The chemical problem on this face of riboflavin kinase, from a Clostridiales bacterium, is its mixed character. Its strands put greasy side chains beside polar and charged ones, and its loops expose bare backbone. A binder has to cover the greasy parts without stranding the polar groups.

The target: MEVHRRNEAFVPLPFTVAGTVIRGKQLGSRLGFPTANIRYDMQRGSWPKDGVYAGLACLGEQLYLCVLNQGKHPTSPEGQPTVEAHLLDYAGGELYGRQITLEYLHYLRPETAFASLDELKNQLAQDLQNARRWAQHSGIAPGKA

The starting design, an 83-residue minibinder: APLRIRNPEIAARLIIHFIKDNRKQGQGSDDDQVKALARLLKRYMDPSEVERVLRILEKALKGDSELAKIIRRLRRLFERLSR

The predicted pose of the binder on its target:
């Protein structure tokens, strides 16, 4: 029996998903990047290709720029597939258990495996900077203080 | 400081998802939903940008009388709140 490549074109952007934040490994949060995890199942729906994206996170009536990582997460491949959203400028409380809506807006890069926590931290900081830069060009900017 | 969204297409898409999510859960009155949407628009957009968002929503929802009703009420509320 041959393994057929699924005839599933990846969903184009923009793409929206909502869910309840589950507890993940908390690695991003411990590195200073507030993180929301939601479960995803490629077999149960149509999704964008795996990778890292710039997007928006909606928590109640609050909006945050975010970096979204969708996939198996090569640094921890044994983990459950999730979408990890790293929220820029979030200073609120615990994200676990919150209802969140995520909007994927711009593809940044494929997933990457890291040999160290320092490499992971540096890449995530760069992703957030790239997301902020993209957002400025796309009409999404920090408001006036 | 909260984000400022100057891209009305992005803002309109978020509003449509907000409306549909609330209707799917059957929570809140239409009045509560309209007030929440007005607060979101006021917090994240200039009043002049809101008109463009509302036009996009009105066009996108033309065939849905219930959603169109929500958008008309949102427009009226926002017009009363304009400076």
């Amino acid at each position: 029996m041959e393994v057929h490549r699924r005839n599933e074109a990846f969903v184009p952007l923009p793409f929206t998903v909502a869910g309840t934040v589950i507890r993940g490994k908390q690695l991003g949060s411990r590195l200073g990047f507030p993180t929301a995890n939601i479960r995803y199942d490629m077999q149960r729906g149509s999704w964008p290709k795996d990778g890292v994206y710039a997007g928006l996170a909606c928590l109640g009536e609050q909006l945050y720029l975010c970096v979204l990582n969708q996939g198996k997460h090569p640094t921890s491949p044994e983990g459950q597939p999730t979408v990890e959203a790293h929220l820029l400028d979030y200073a609120g409380g615990e994200l676990y258990g919150r209802q969140i809506t995520l909007e994927y807006l711009h593809y940044l890069r494929p997933e990457t495996a890291f040999a160290s926590l320092d490499e992971l931290k540096n890449q995530l900081a760069q992703d957030l900077q790239n997301a902020r830069r993209w957002a400025q060009h796309s009409g999404i900017a920090p408001g006036k203080a | 400081a909260p984000l400022r969204i100057r891209n009305p297409e992005i803002a309109a898409r978020l509003i449509i998802h907000f409306i549909k999510d609330n209707r799917k859960q059957g929570q809140g009155s239409d009045d509560d939903q309209v007030k929440a949407l007005a607060r979101l628009l006021k917090r994240y957009m200039d009043p002049s940008e809101v008109e463009r968002v509302l036009r996009i929503l009105e066009k996108a929802l033309k065939g849905d009388s219930e959603l169109a009703k929500i958008i008309r009420r949102l427009r009226r509320l926002f017009e009363r709140l304009s400076r």

The binder meets the target with an N-terminal loop and two helices. Every structure and outcome here is computed, and none is measured.

## Loop positions 2 and 6

Does P2K+R6E tend to improve or spoil predicted binding? It seems to do neither, so the starting design stays. Both positions keep their backbone hydrogen bonds, to the target's Gly143 and Gly139 respectively. Such bonds need no particular side chain, which may explain why even a charge reversal is tolerated.

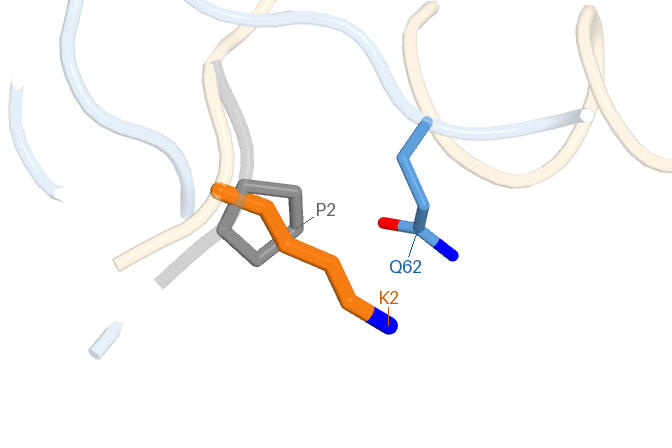
P2K near the target's Gln62, with the old side chain gray, the new one orange and target residues blue. The close-ups each come from a single predicted structure, whose polar contacts are dashed; the discussion ignores those that don't recur across predictions.

## Two lysines and a threonine

With A1K+I5T+R39K, is modelled binding tightened or loosened? Greatly loosened, by the look of it, with no reliable placement on the target. Previously, Ala1 rested on target Gly143, Ile5 grazed target Leu56 and Leu63, and Arg39 formed a salt bridge with target Glu61. Polar threonine may suit those leucines poorly, but any of the replacements could be responsible.

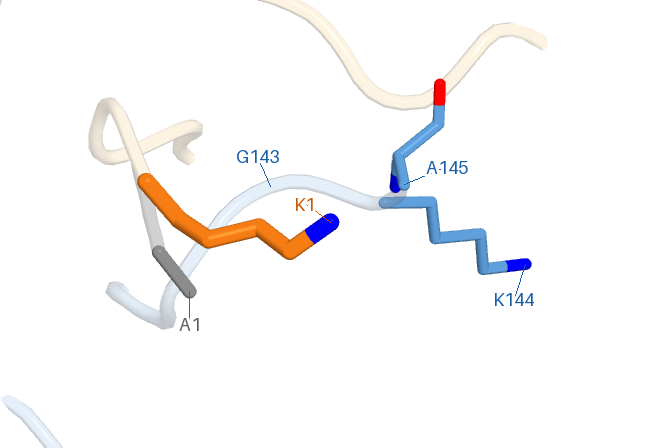
A1K beside the target's Gly143, Lys144 and Ala145.

## Positions 2, 13 and 17

Is P2Q+R13L+H17Y predicted to bind more strongly? No, it appears far weaker, and its position is uncertain. Arg13 had a salt bridge to target Glu103, and His17 a hydrogen bond to target Thr16. Leucine cannot pair with a carboxylate, making it a plausible but unproven culprit.

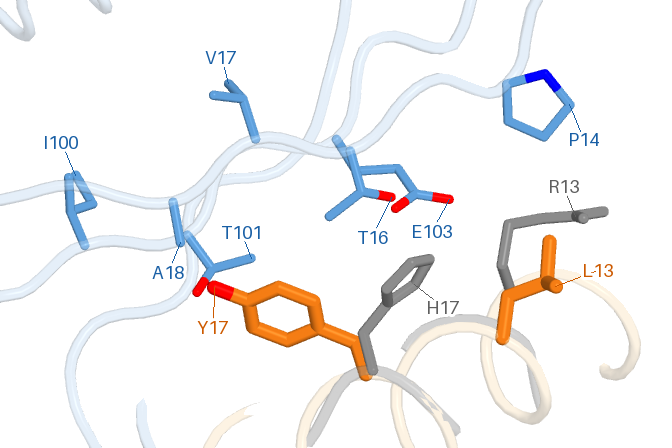
H17Y and R13L laid onto the earlier design's pose, near the target's Pro14, Thr16 and Glu103.

## A longer acid and a hydroxyl

What is the expected effect of D21E+A36S? It should enhance binding, and this mutant becomes the best design so far. Ala36, on the second helix, only brushed target Glu61, whereas serine's hydroxyl hydrogen-bonds to it. Glu21 finds no steady partner, but on its helix His17 gains target Thr101 and Phe18 gains target Cys58. Either replacement could be helping.

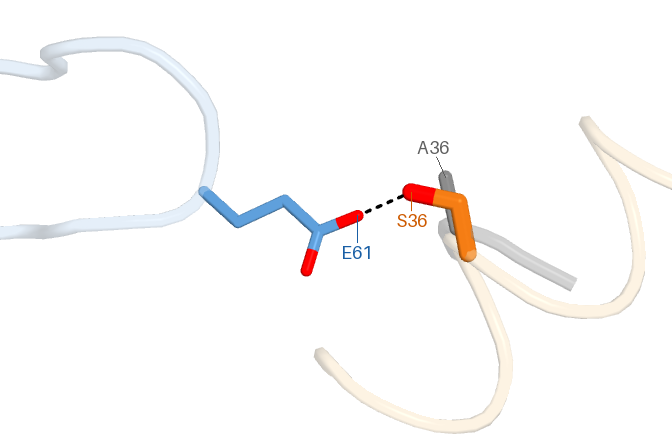
A36S beside the target's Glu61.

## Neighbors at 6 and 7

Does R6Y+N7D tend to improve or spoil binding? The prediction is that it spoils it. Tyr6 keeps arginine's contacts with target Gly139, and Asp7 adds a backbone hydrogen bond there. However, the binder's Leu14 loses target Leu63, and that hydrophobic contact may matter more.

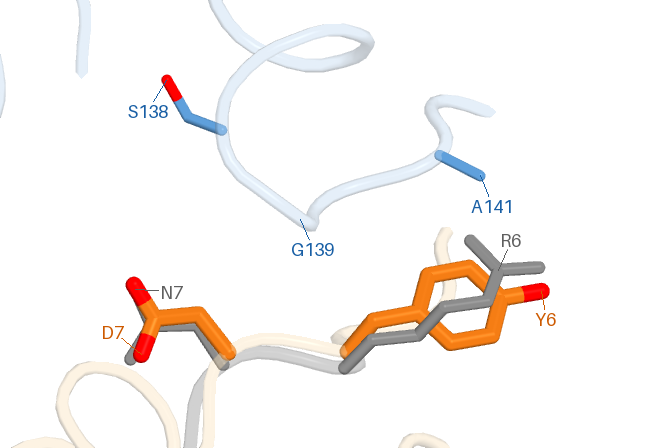
R6Y and N7D near the target's Ser138, Gly139 and Ala141.

## Two smaller side chains

With I5V+Q25G, is predicted binding tightened or loosened? Loosened, it seems. Val5 skims target Leu63 and Gly139 as isoleucine did, and position 25 has no steady contact before or after. The contacts don't explain the decline, though glycine generally destabilizes helices.

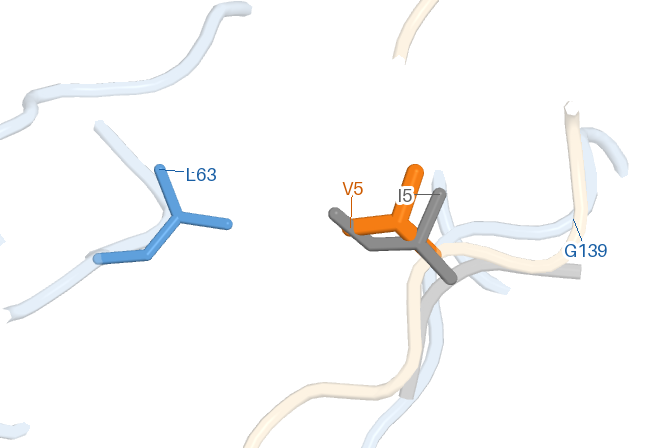
I5V beside the target's Leu63 and Gly139.

## Three tyrosines

Is P2Y+R4Y+R13Y predicted to bind more strongly? No, it appears much weaker, with no trustworthy binding geometry. Pro2 and Arg4 had backbone bonds to target Gly143 and Ala141, while Arg13 engaged target Pro14, Thr16 and Glu103. Losing Arg13's charge is again a suspect, though bulky rings might also disturb the loop.

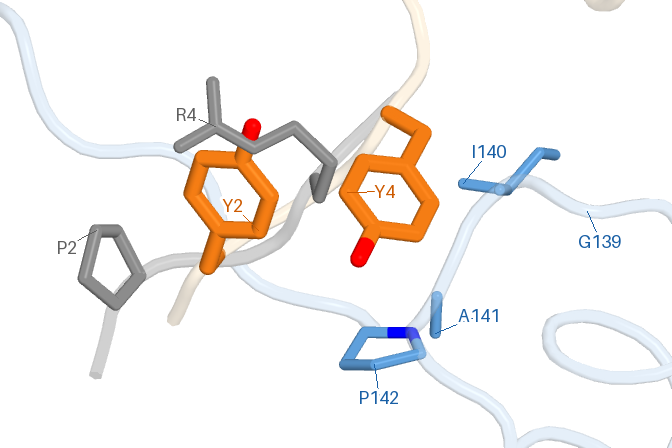
R4Y and P2Y along the target's Gly139, Ile140, Ala141 and Pro142.

## Replacing two arginines

What is the expected effect of R6L+R43N? It should diminish binding. Leu6 preserves the contacts with target Gly139, but the shorter Asn43 gives up arginine's light touch on target Glu61 and Gln62. The binder's His17 also loses target Thr101, and its Tyr44 loses a bond to the target's Glu61 backbone. These indirect losses may add up.

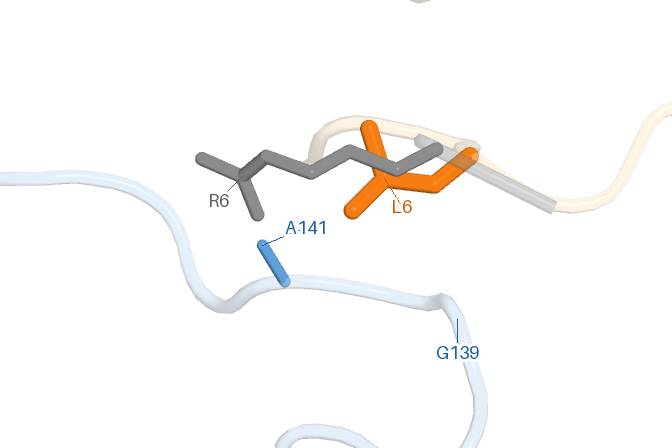
R6L near the target's Gly139 and Ala141.

## An isomer and an amide

Does I10L+R43Q tend to improve or spoil modelled binding? It tends to spoil it. Leu10 keeps target Ile140 and adds Leu105, and Gln43 hydrogen-bonds to target Gln62. Yet the binder's Leu3, Leu14 and Phe18 lose the target's Leu65, Leu63 and Cys58 respectively. Local gains seem to come at the expense of the wider hydrophobic fit.

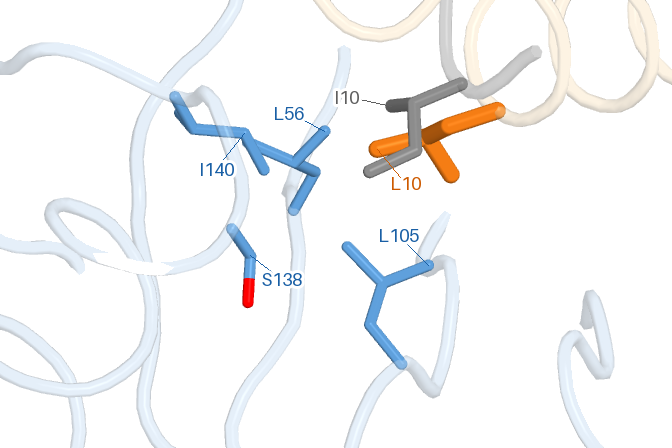
I10L among the target's Leu56, Leu105, Ser138 and Ile140.

## Moving an aromatic ring

With L14W+Y44V, is computed binding tightened or loosened? Loosened, by the look of it. Where Leu14 lay against target Leu63, tryptophan also reaches Leu56, Cys58, Thr101 and Glu103. But Val44 has no hydroxyl to replace tyrosine's bonds to the target backbone at Glu61 and Leu63, and the binder's Ser36 and Arg39 lose their polar links to Glu61. Loosening the second helix probably outweighs tryptophan's reach.

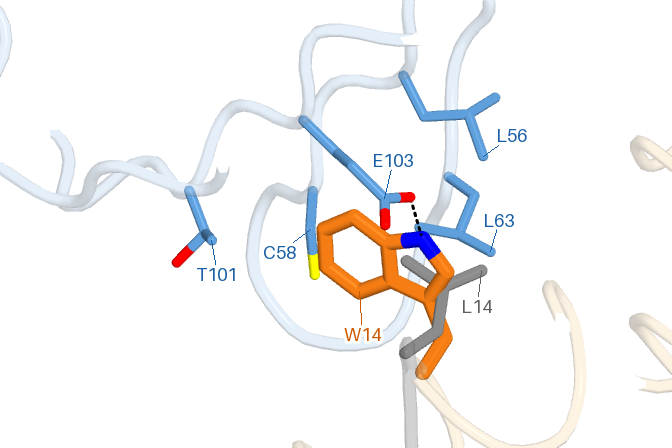
L14W among the target's Leu56, Cys58, Leu63, Thr101 and Glu103.

## Aliphatic swaps at 1 and 40

Is A1L+L40I predicted to bind more strongly? No, it appears comparable and is not kept. Position 1 shifts from target Gly143 to Ala145, and Ile40 leans on target Glu61 as leucine did. Small gains and losses elsewhere seem to cancel.

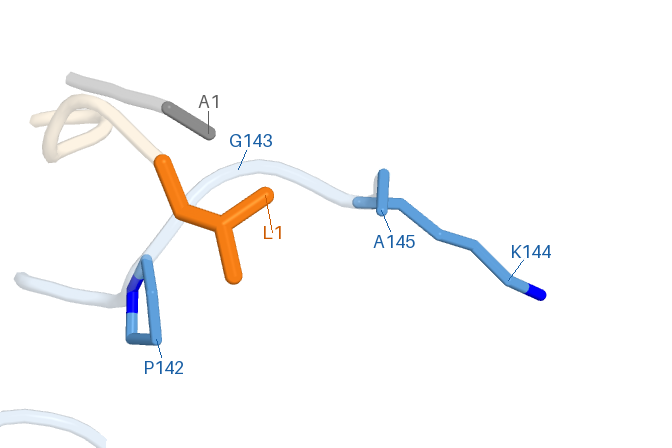
A1L beside the target's Pro142, Gly143, Lys144 and Ala145.

## The tip of the loop

What is the expected effect of A1E+L3M? It should sharply diminish binding, and the mutant cannot be placed with confidence. Leu3 had nestled among the target's Leu63, Tyr64, Leu65 and Ile140. Flexible methionine may fit there less well, or a charge at position 1, beside target Gly143, may be unwelcome.

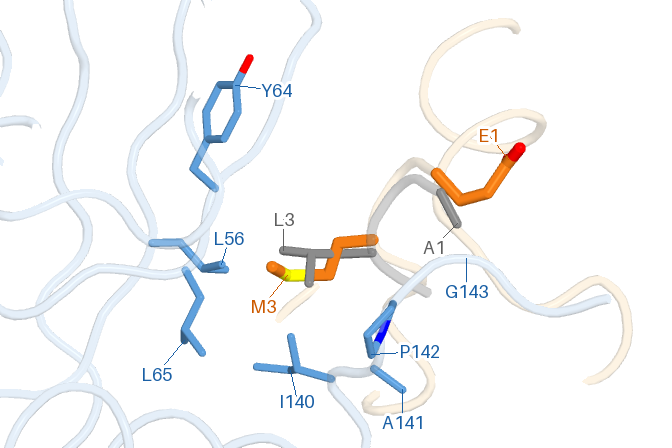
L3M and A1E near the target's Tyr64, Leu65, Ile140 and Gly143.

## Positions 3, 5 and 21

Does L3I+I5E+E21K tend to improve or spoil predicted binding? It spoils it badly, leaving no dependable model of the complex. Leu3 sat in a hydrophobic cluster, Ile5 lay at its edge by target Leu63, and Glu21 had no steady partner. Putting a carboxylate beside that greasy patch could be costly, though this mutant doesn't isolate the effect.

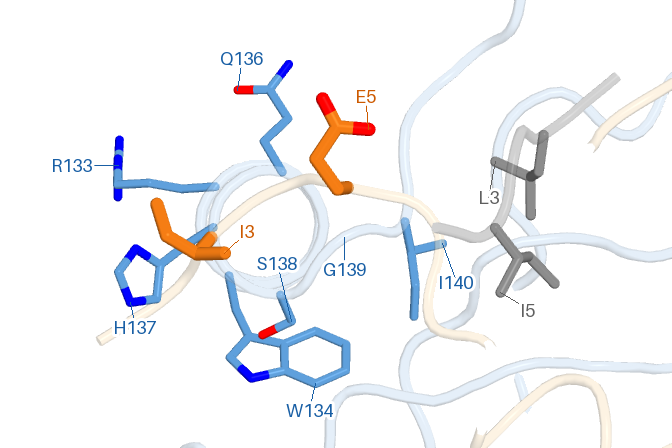
L3I and I5E laid onto the earlier design's pose, near the target's Ser138, Gly139 and Ile140.

## Positions 3, 6 and 44

With L3I+R6K+Y44H, is modelled binding tightened or loosened? Tightened, it seems, making this the best design so far. Ile3 retains target Leu63, Tyr64 and Ile140, and Lys6 retains target Gly139. Like tyrosine, His44 offers a ring against target Gln62 and Leu63 and hydrogen-bonds to the latter's backbone. The binder's Ile5 now settles onto target Ile140.

No single replacement earns the credit. Since L3I is tolerated here, the previous mutant's trouble more likely involves I5E or E21K.

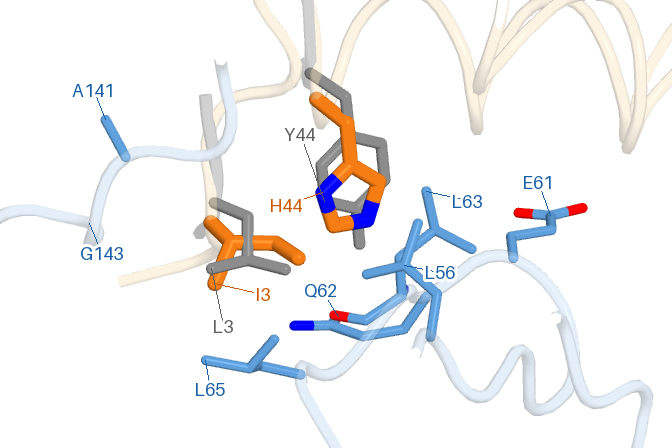
L3I and Y44H near the target's Glu61, Gln62, Leu63 and Leu65.

## Positions 4 and 10

Is R4L+I10V predicted to bind more strongly? No, it appears far weaker, with no convincing docked position. Arg4 had bonded to target Ala141 through its backbone, and Ile10 covered target Leu105 and Ile140. Valine may underfill that spot, or arginine's side chain may matter in ways the contacts don't show.

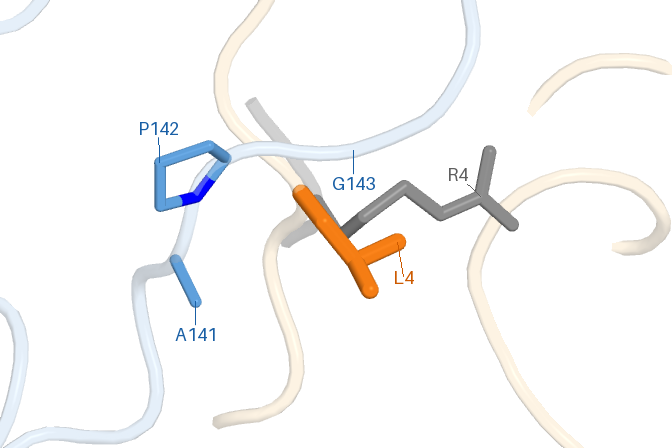
R4L beside the target's Ala141, Pro142 and Gly143.

## Two glutamines

What is the expected effect of Q25R+Q33I? It should enhance binding, and both replacements are kept. Neither glutamine had a steady contact, and Ile33 has none either. The longer Arg25, however, reaches target Gln99, lying against it and hydrogen-bonding to it. That extension of the interface is the likelier cause, though the two are not tested separately.

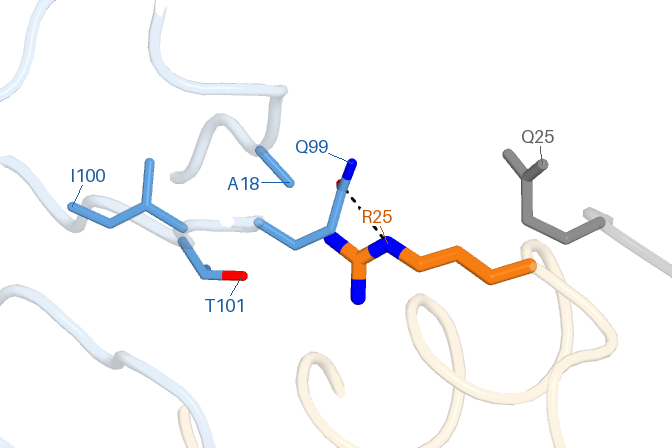
Q25R near the target's Ala18, Gln99, Ile100 and Thr101.

## What this target wants

That last mutant is the best overall. It carries L3I+R6K+D21E+Q25R+Q33I+A36S+Y44H and is predicted to bind far better than the starting design.

The final sequence: APIRIKNPEIAARLIIHFIKENRKRGQGSDDDIVKSLARLLKRHMDPSEVERVLRILEKALKGDSELAKIIRRLRRLFERLSR

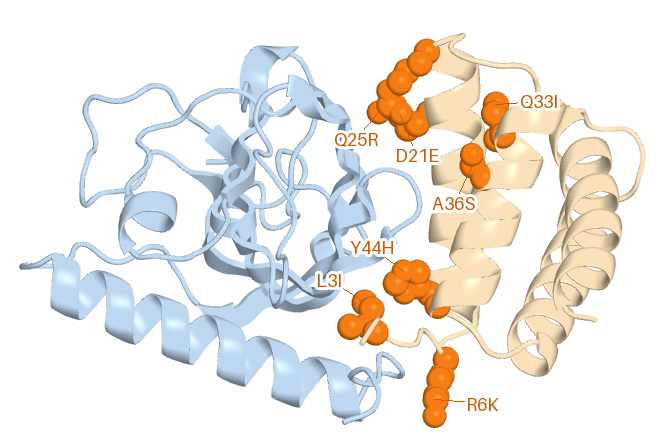
The final complex, with the target pale blue, the binder pale orange and side chains that differ from the start as orange spheres.

The predictions favor branched hydrophobic side chains at binder positions 3, 5, 10 and 14, covering the target's patch around Leu63 and Ile140, with Phe18 against target Cys58. The binder's loop should keep its backbone bonds to target Gly139 and Ala141. Position 6 accepts either charge, while mutants with tyrosine or leucine there fare worse.

Around that core, they favor matched polar partners: Arg13 for target Glu103, Arg25 for target Gln99, and Ser36 and Arg39 for target Glu61. Position 44 suits a ring that can hydrogen-bond to the target's backbone.

They disfavor mutants that put a charged side chain at 1 or a polar one at 5, replace Arg4 or Arg13, or shorten Arg43. Each warning rests on combined replacements, so it marks a suspect rather than a proven cause. Above all, they discourage buying new contacts at the cost of the existing fit.